Student: An exposed tryptophan sits on a strand at this site on the target, copper/zinc superoxide dismutase (SODC) from Actinoalloteichus. How does the 66-residue minibinder meet it?

Target: MVPTGSKVAVTAWGLWDGRTNIVLGVTGLTPGHAYGAHLHQEPCGDEPEDAGPHYQNEVDPVQPSVDPAYANPENEVWLDFTPDADGEAVAMTSVGWRPTGSERRSVVIHAHHTATGEGEAGTAGERLACVTVRA

Starting binder: DRIVEFEIDLPRSELTAEVLARLLARYYRNYPGVVEVQILSIEESAGRVRVRFRARYRPGYRLRIF

Predicted structure:
């Protein structure tokens, strides 16, 4: 659940080591609720599906991707979080590569923390909210 | 969009991804109207680094909620 008035901000940057670092800041979300969040291939649109699949450095030839060899926090950008008592959270992650192609993508917030097991890896339930980002 | 630029200066030995993340986390909490912060440059001189930021504020900005 994402209440009206919630805010999400994303900053991505690289240092000299070829890694990409990403910080997600949220306010106004449900305290104590475990959310999944991932970098998606496309900018946000009017429909949840418009953001496309998770961005993967190595693209799973089988779509939708639920194989842990591809849907994992080293091959994708995962930013799962659980808001504190004030409804606020900051998540950060680092990956050993840089997204290529587009300058604009999205972060999509999902209803659950991201699953890691075979047949469900990378899944986090319903797409609740989306923010278009530079990443 | 409204644009605000700011910078910080710190010893090079203190510039890590974690330090920048903590600074950004504090910035997000103090300025909830911000919708994006970019790191524009990281410039090193005399054992120190200057990190320049650009924050974007958009009237009526809303997270797209489905």
């Amino acid at each position: 659940m994402v209440p009206t008035g919630s805010k999400v901000a994303v900053t991505a940057w690289g240092l000299w080591d070829g890694r990409t670092n990403i910080v997600l800041g949220v306010t106004g979300l449900t305290p104590g609720h475990a959310y999944g969040a991932h970098l998606h291939q496309e900018p946000c649109g009017d429909e949840p599906e418009d953001a496309g699949p998770h961005y993967q450095n190595e693209v799973d030839p089988v779509q939708p991707s639920v194989d842990p060899a591809y849907a994992n926090p080293e091959n994708e950008v995962w930013l799962d979080f659980t808001p504190d008592a004030d409804g606020e959270a900051v998540a950060m992650t680092s990956v050993g590569w840089r997204p290529t192609g587009s300058e604009r993508r999205s972060v999509v917030i999902h209803a659950h923390h991201t699953a890691t097991g075979e047949g469900e890896a990378g899944t986090a339930g319903e797409r609740l909210a989306c923010v278009t980002v530079r990443a | 969009d409204r644009i605000v630029e700011f910078e910080i200066d710190l010893p090079r030995s203190e510039l890590t991804a974690e330090v920048l993340a903590r600074l950004l986390a504090r910035y997000y909490r103090n300025y909830p109207g911000v919708v994006e912060v970019q790191i524009l440059s990281i410039e090193e001189s005399a054992g120190r680094v200057r990190v320049r930021f650009r924050a974007r504020y958009r009237p009526g900005y809303r997270l797209r909620i489905f």

Tutor: That is the target's Trp13, and the binder covers it with Leu20 and Leu24 from its helix and Ile39 from its second strand. The binder's tail lies along target residues 127 to 131. Every structure and effect we discuss is predicted, and none comes from measurement.

Student: Each round changes the baseline, the best binder so far. True or false: threonine in place of Ala17, with methionine in place of Phe66, would boost affinity.

Tutor: Ala17, in the helix, grazes target Trp13, Leu15 and Asn21, while Phe66, in the tail, rests against target Glu47, Pro48 and residues 127 to 130. False; predicted affinity stays level, and the baseline stands. Thr17 hydrogen-bonds to Asn21, and Met66 keeps all the ring's partners except Glu47.

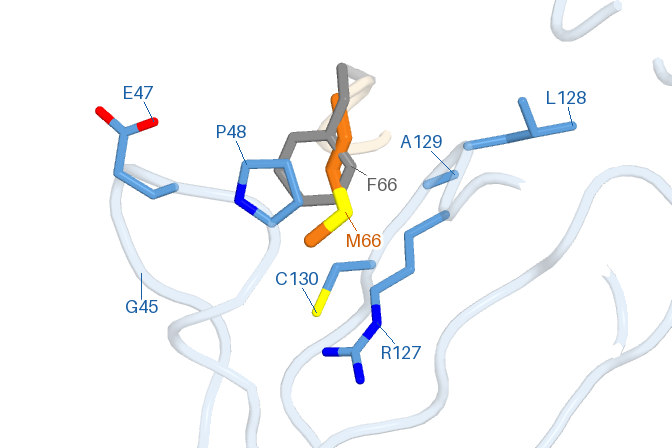
Methionine (orange) in place of Phe66 (gray), with target residues in blue, including Pro48, Leu128 and Cys130. Each close-up shows one of several predicted models, with close polar atoms joined by dashes; the discussion ignores those that don't recur across predictions.

Student: Assess whether isoleucine in place of Ala17, with aspartate in place of Arg29, damages binding.

Tutor: Ala17 makes only glancing contact, but Arg29, further along the helix, forms salt bridges with target Asp84 and Glu88. It does; predicted binding suffers. No reliable pose emerges. Aspartate may repel those acids, though either change could be responsible.

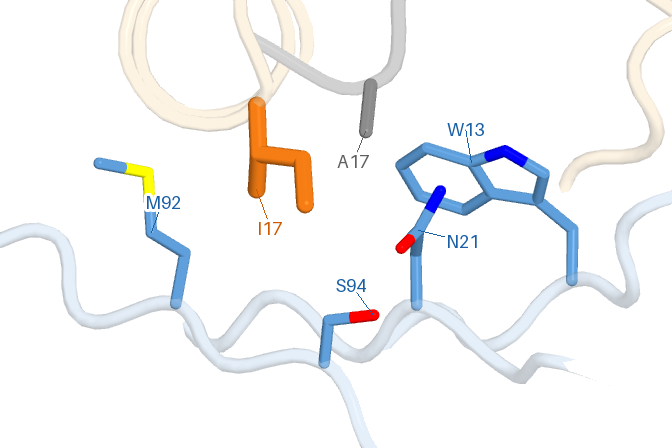
Isoleucine in place of Ala17, with target Trp13, Asn21 and Met92.

Student: Does binding survive glutamate in place of Val35 intact?

Tutor: Val35, on the second strand, just brushes target Val8 and Ala9. No, it is predicted to weaken. The binder's placement becomes uncertain; perhaps a charge is unwelcome beside those nonpolar residues.

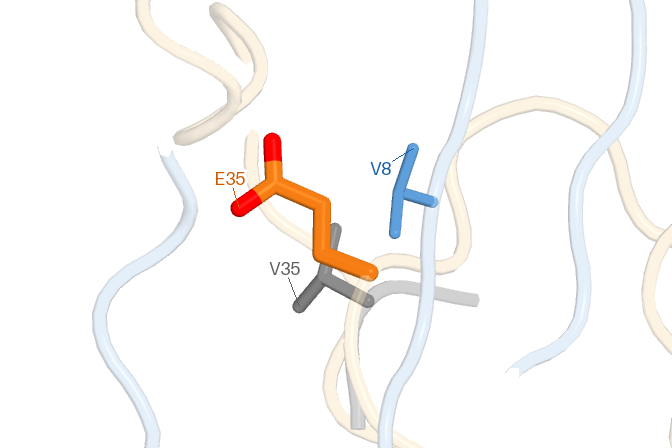
Glutamate in place of Val35, with target Val8.

Student: True or false: tryptophan in place of Leu63 would raise affinity.

Tutor: Leu63, in the tail, lies against target Ser6, Val8 and residues 129 to 131. False; computed affinity holds level, so leucine stays. Tryptophan also reaches target Val2 and Ile109 and hydrogen-bonds to Ser6, without evident benefit.

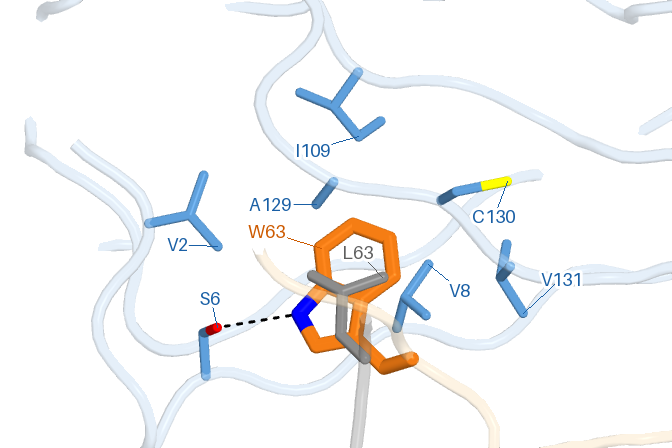
Tryptophan in place of Leu63, with target Val2, Ser6, Val8 and Ile109.

Student: Assess whether glutamine in place of Tyr61, with tyrosine in place of Arg62, harms binding.

Tutor: Both are in the tail, where Tyr61 skims target Lys7, Val8 and Val131, and Arg62 has no lasting partner. It does; modelled binding suffers. Without a dependable pose, the contacts offer no explanation.

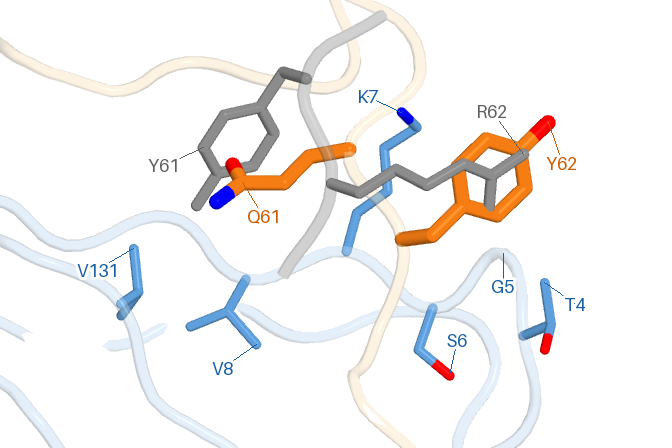
Glutamine in place of Tyr61 and tyrosine in place of Arg62, overlaid on the earlier pose, with target Lys7, Val8 and Val131.

Student: Does binding survive glycine in place of Ala21 and isoleucine in place of Leu24?

Tutor: On the helix, Ala21 touches target Met92, and Leu24 meets target Thr11 and Trp13. Yes, and it is predicted to improve, making this the baseline. Ile24 keeps both partners and adds target Val23, Gly21 hardly touches anything, and binder Pro32 gains a backbone hydrogen bond to target Lys7. The helix may seat better, but neither change can take sole credit.

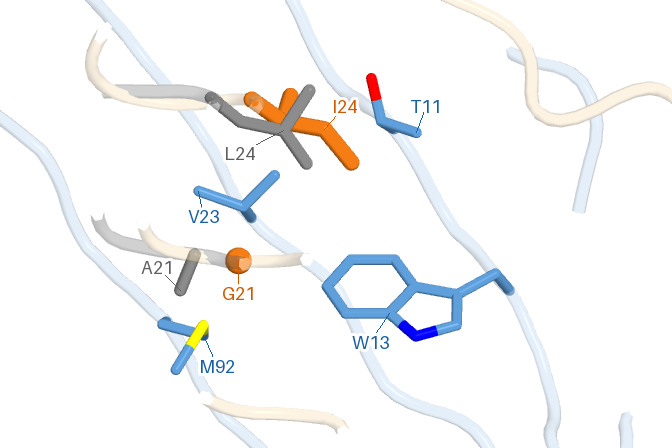
Isoleucine in place of Leu24 and glycine in place of Ala21, with target Thr11, Trp13, Val23 and Met92.

Student: True or false: asparagine in place of Ala17 would boost affinity.

Tutor: Ala17 now rests on target Asn21. False; predicted affinity stays level, and alanine remains. Asparagine hydrogen-bonds to target Trp13, Asp17 and Asn21, but packing on target Val90 and Arg134 is lost elsewhere, which may cancel the gain.

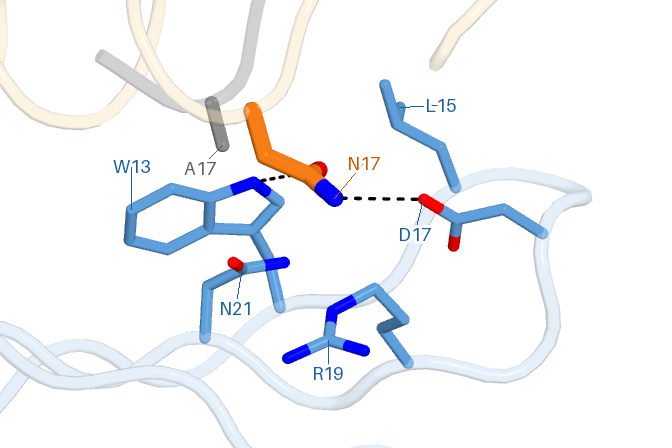
Asparagine in place of Ala17, with target Trp13, Asp17 and Asn21.

Student: Assess whether proline in place of Leu20, with lysine in place of Arg29, damages binding.

Tutor: Leu20 covers target Trp13, while Arg29 now only grazes target Glu88 and Val90. It does; predicted binding suffers badly, with no trustworthy pose. Proline tends to break helices and is the likelier cause, though this round doesn't isolate it.

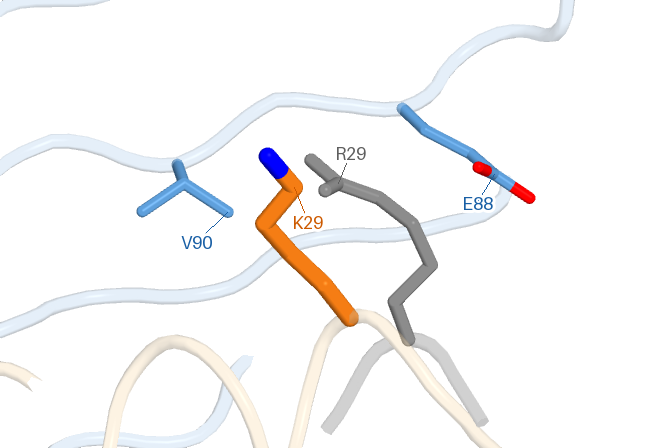
Lysine in place of Arg29, overlaid on the earlier pose, with target Glu88 and Val90.

Student: Does binding survive aspartate in place of Tyr28 intact?

Tutor: Tyr28 reaches from the helix to lie on target Ala9 and hydrogen-bond to target Thr11. No, modelled binding weakens sharply. The pose is unresolved, but a short, charged side chain probably cannot replace the ring's packing or reach.

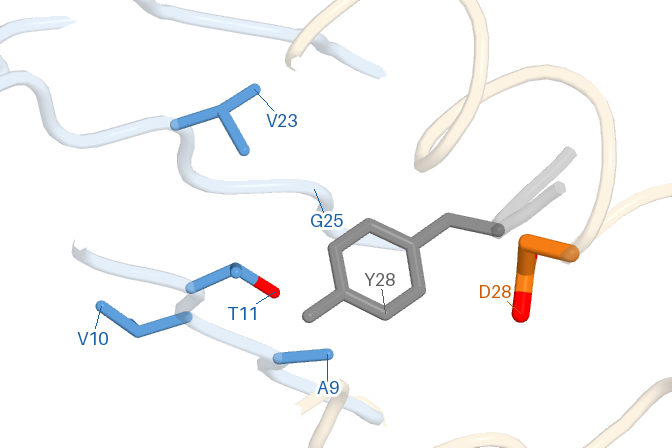
Aspartate in place of Tyr28, overlaid on the earlier pose, with target Ala9 and Thr11.

Student: True or false: glutamine in place of Glu36 would increase affinity.

Tutor: Glu36, on the second strand, forms a salt bridge with target Arg134. False; predicted affinity goes down, even though binder Arg29 regains its bridge to target Glu88. Glutamine is similar in size yet finds no steady partner, suggesting that the charge matters.

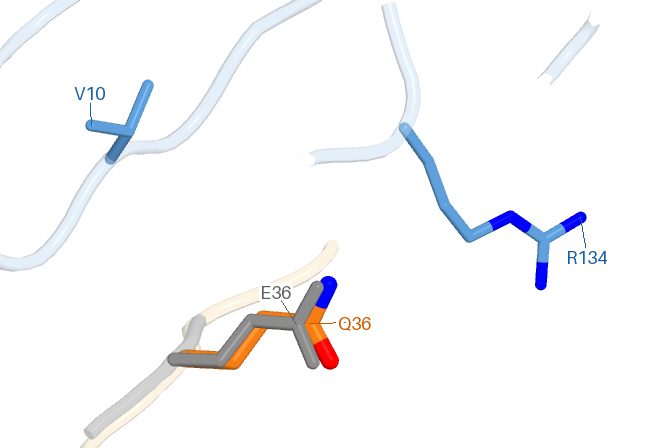
Glutamine in place of Glu36, with target Val10 and Arg134.

Student: Assess whether methionine in place of Arg29 hurts binding.

Tutor: In the baseline, Arg29 scarcely reaches target Glu88 and Val90. It doesn't; predicted binding improves, and the change is kept. Methionine settles against both, plus target Gly25 and Thr27, and binder Tyr28 gains a backbone hydrogen bond to target Lys7. Despite the nearby acid, this patch seems to suit a flexible, nonpolar chain.

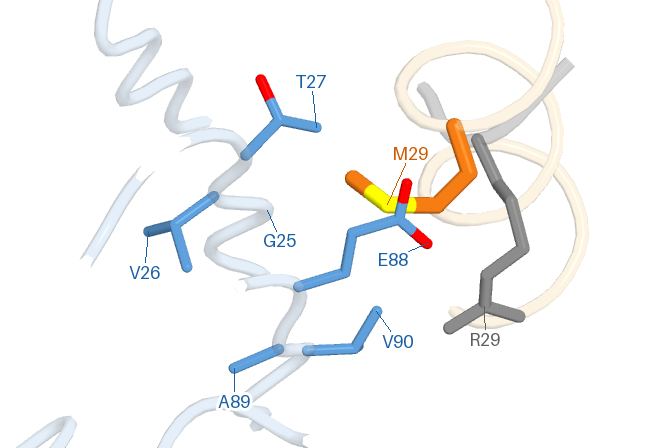
Methionine in place of Arg29, with target Gly25, Thr27, Glu88 and Val90.

Student: Does binding survive leucine in place of Val37 intact?

Tutor: Val37, on the second strand, hydrogen-bonds through its backbone to target Thr11. No, it is expected to weaken. That bond persists, but the one from binder Tyr28 to target Lys7 disappears, so the larger side chain may nudge the helix.

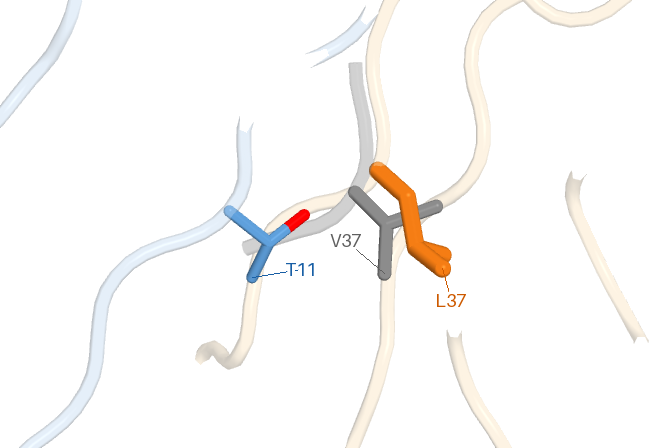
Leucine in place of Val37, with target Thr11.

Student: True or false: isoleucine in place of Ala25 would boost affinity.

Tutor: Ala25, in the helix, sits against target Val90. False; computed affinity falls. Isoleucine adds target Val23, but binder Ile24 loses that same contact, and binder Tyr61 lets go of target Lys7 and Val8. The extra bulk probably crowds a close fit.

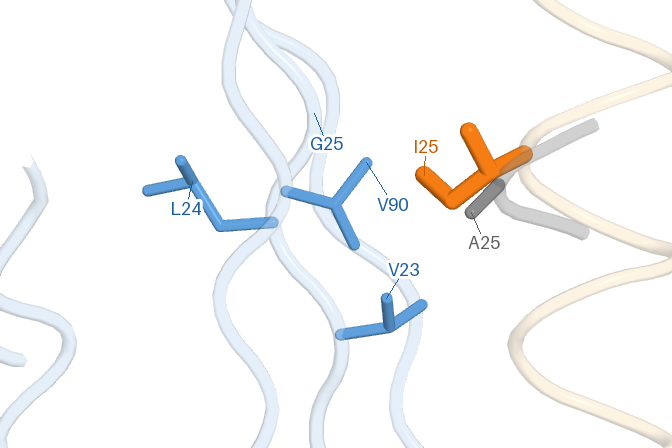
Isoleucine in place of Ala25, with target Val23 and Val90.

Student: Assess whether glutamine in place of Tyr61, alone, damages binding.

Tutor: Tyr61 now leans on target Lys7 and hydrogen-bonds to the backbone of target Val8. It doesn't; predicted binding is stable, and the baseline stays. Glutamine keeps the Lys7 contact and bonds to the backbone of target Ser6 instead. That casts suspicion on binder Tyr62 in the earlier pair, although the baseline has since changed.

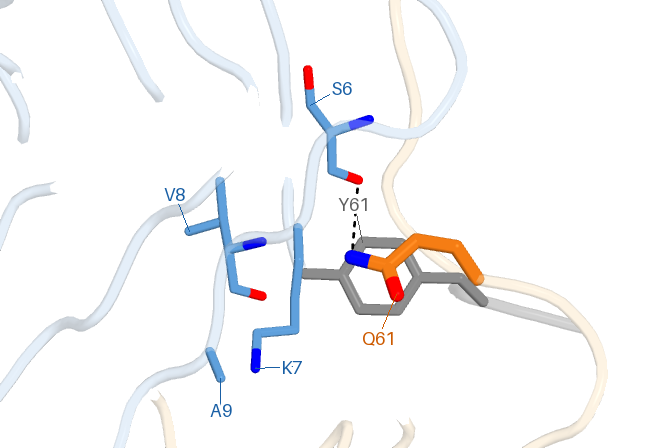
Glutamine in place of Tyr61, with target Ser6, Lys7 and Val8.

Student: Does binding survive valine in place of Ala17 intact?

Tutor: Ala17 still touches target Asn21. No, it is predicted to weaken greatly. Valine adds target Trp13, but binder Arg12 and Leu15 both leave target Trp16, and binder Met29 leaves target Gly25. Since the threonine and asparagine variants hold level and the isoleucine variant doesn't, nonpolar bulk may be the problem.

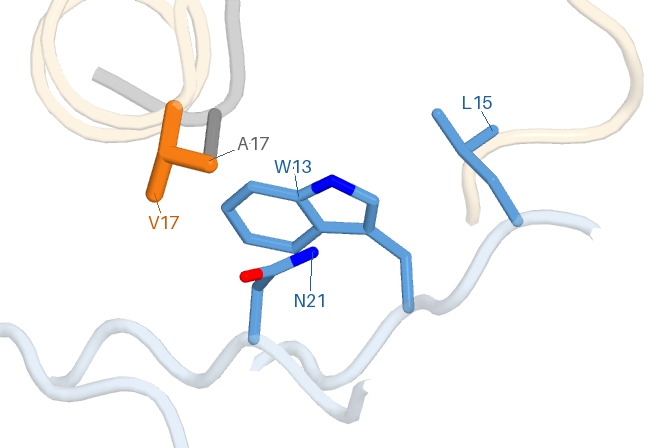
Valine in place of Ala17, with target Trp13, Leu15 and Asn21.

Student: True or false: tyrosine in place of Thr16 would raise affinity.

Tutor: Thr16, in the loop just before the helix, lightly touches target Leu15. False; predicted affinity drops steeply. Tyrosine finds no steady partner, and contacts with target Lys7 and Arg134 are lost elsewhere. Threonine may stabilize the start of the helix, but the local contacts don't explain so large a loss.

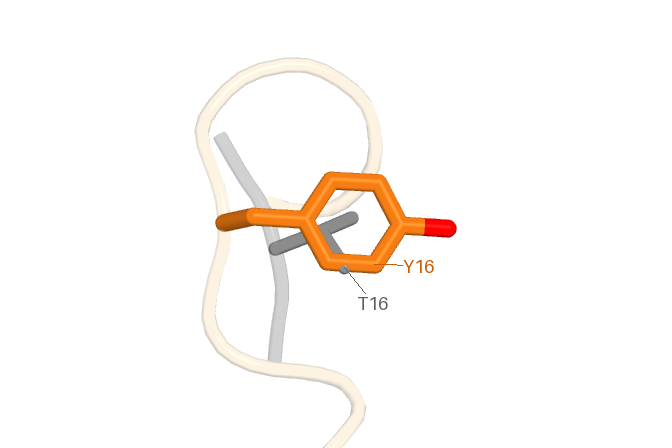
Tyrosine in place of Thr16, with the old binder overlaid on the new pose and no target residue near enough to draw.

Student: Assess whether histidine in place of Arg64 damages binding.

Tutor: Arg64, in the tail, forms a salt bridge with target Asp46, and both touches and hydrogen-bonds to target Gly45 and Cys130. It doesn't; predicted binding improves, and histidine joins the baseline. It keeps both hydrogen bonds but loses the bridge and the packing, while binder Tyr61 releases target Lys7 and Val8. The contacts don't account for this gain.

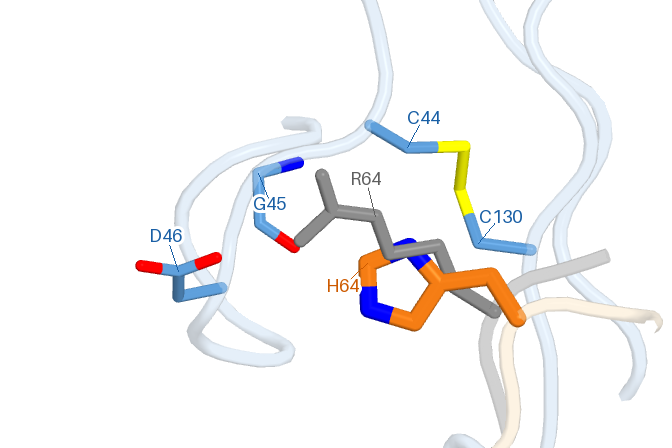
Histidine in place of Arg64, with target Gly45, Asp46 and Cys130.

Student: Does binding survive arginine in place of Met29 and lysine in place of Glu36?

Tutor: Met29 lies across target residues 25 to 27 and Glu88, and Glu36 pairs with target Arg134. No, modelled binding weakens severely. Neither new residue holds a contact, and binder Tyr28, Tyr31 and Pro32 lose backbone hydrogen bonds to target Lys7. Lost packing and repulsion between lysine and Arg134 probably both contribute.

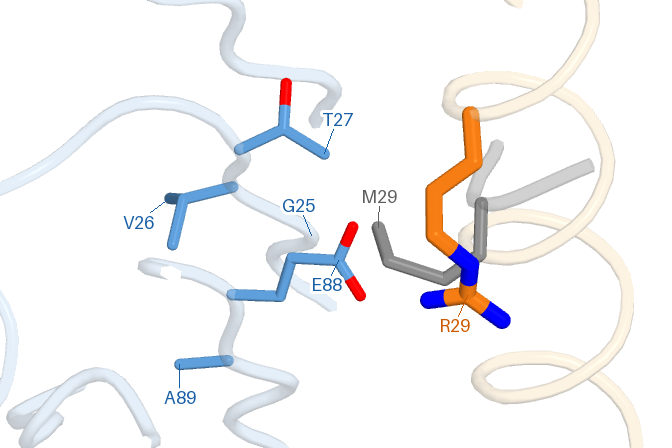
Arginine in place of Met29, with target Gly25, Val26, Thr27 and Glu88.

Student: Which design comes out best?

Tutor: The one carrying Gly21, Ile24, Met29 and His64. It is predicted to bind far better than the start, with a confidently modelled interface.

Its sequence: DRIVEFEIDLPRSELTAEVLGRLIARYYMNYPGVVEVQILSIEESAGRVRVRFRARYRPGYRLHIF

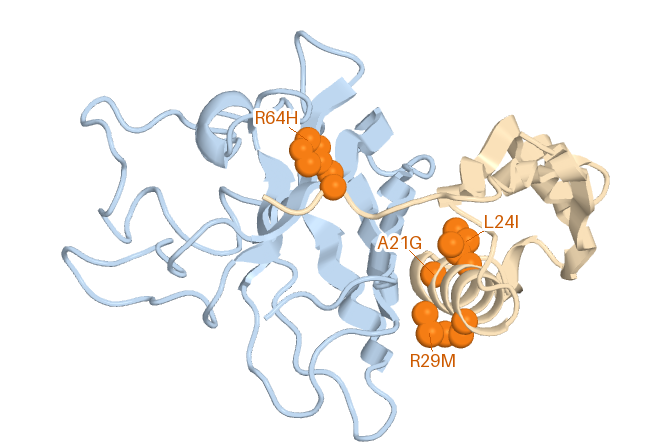
The whole final complex, with the target pale blue, the binder pale orange and side chains that differ from the start as orange spheres.

Student: So what does this target want from a binder?

Tutor: The predictions favor a closely fitting, largely nonpolar face against the target's strands. Binder Leu20, Ile24 and Ile39 cover target Trp13, while binder Arg12, Leu15 and Ile42 meet target Trp16. The helix does best with small residues at 21 and 25, tyrosine at 28 and a flexible, nonpolar chain at 29.

They also favor an acid at binder position 36, facing target Arg134, and hydrogen bonds from the binder's backbone to target Lys7, Thr11, Leu128 and Cys130. The tail tolerates some variation at 61, 63 and 66, and prefers histidine to arginine at 64.

In the binder, they argue against larger nonpolar side chains at 17, 25 and 37, tyrosine at 16, acids at 28 and 35, removing the negative charge at 36, and probably proline within the helix. Above all, they discourage winning a local contact at the cost of the fit elsewhere.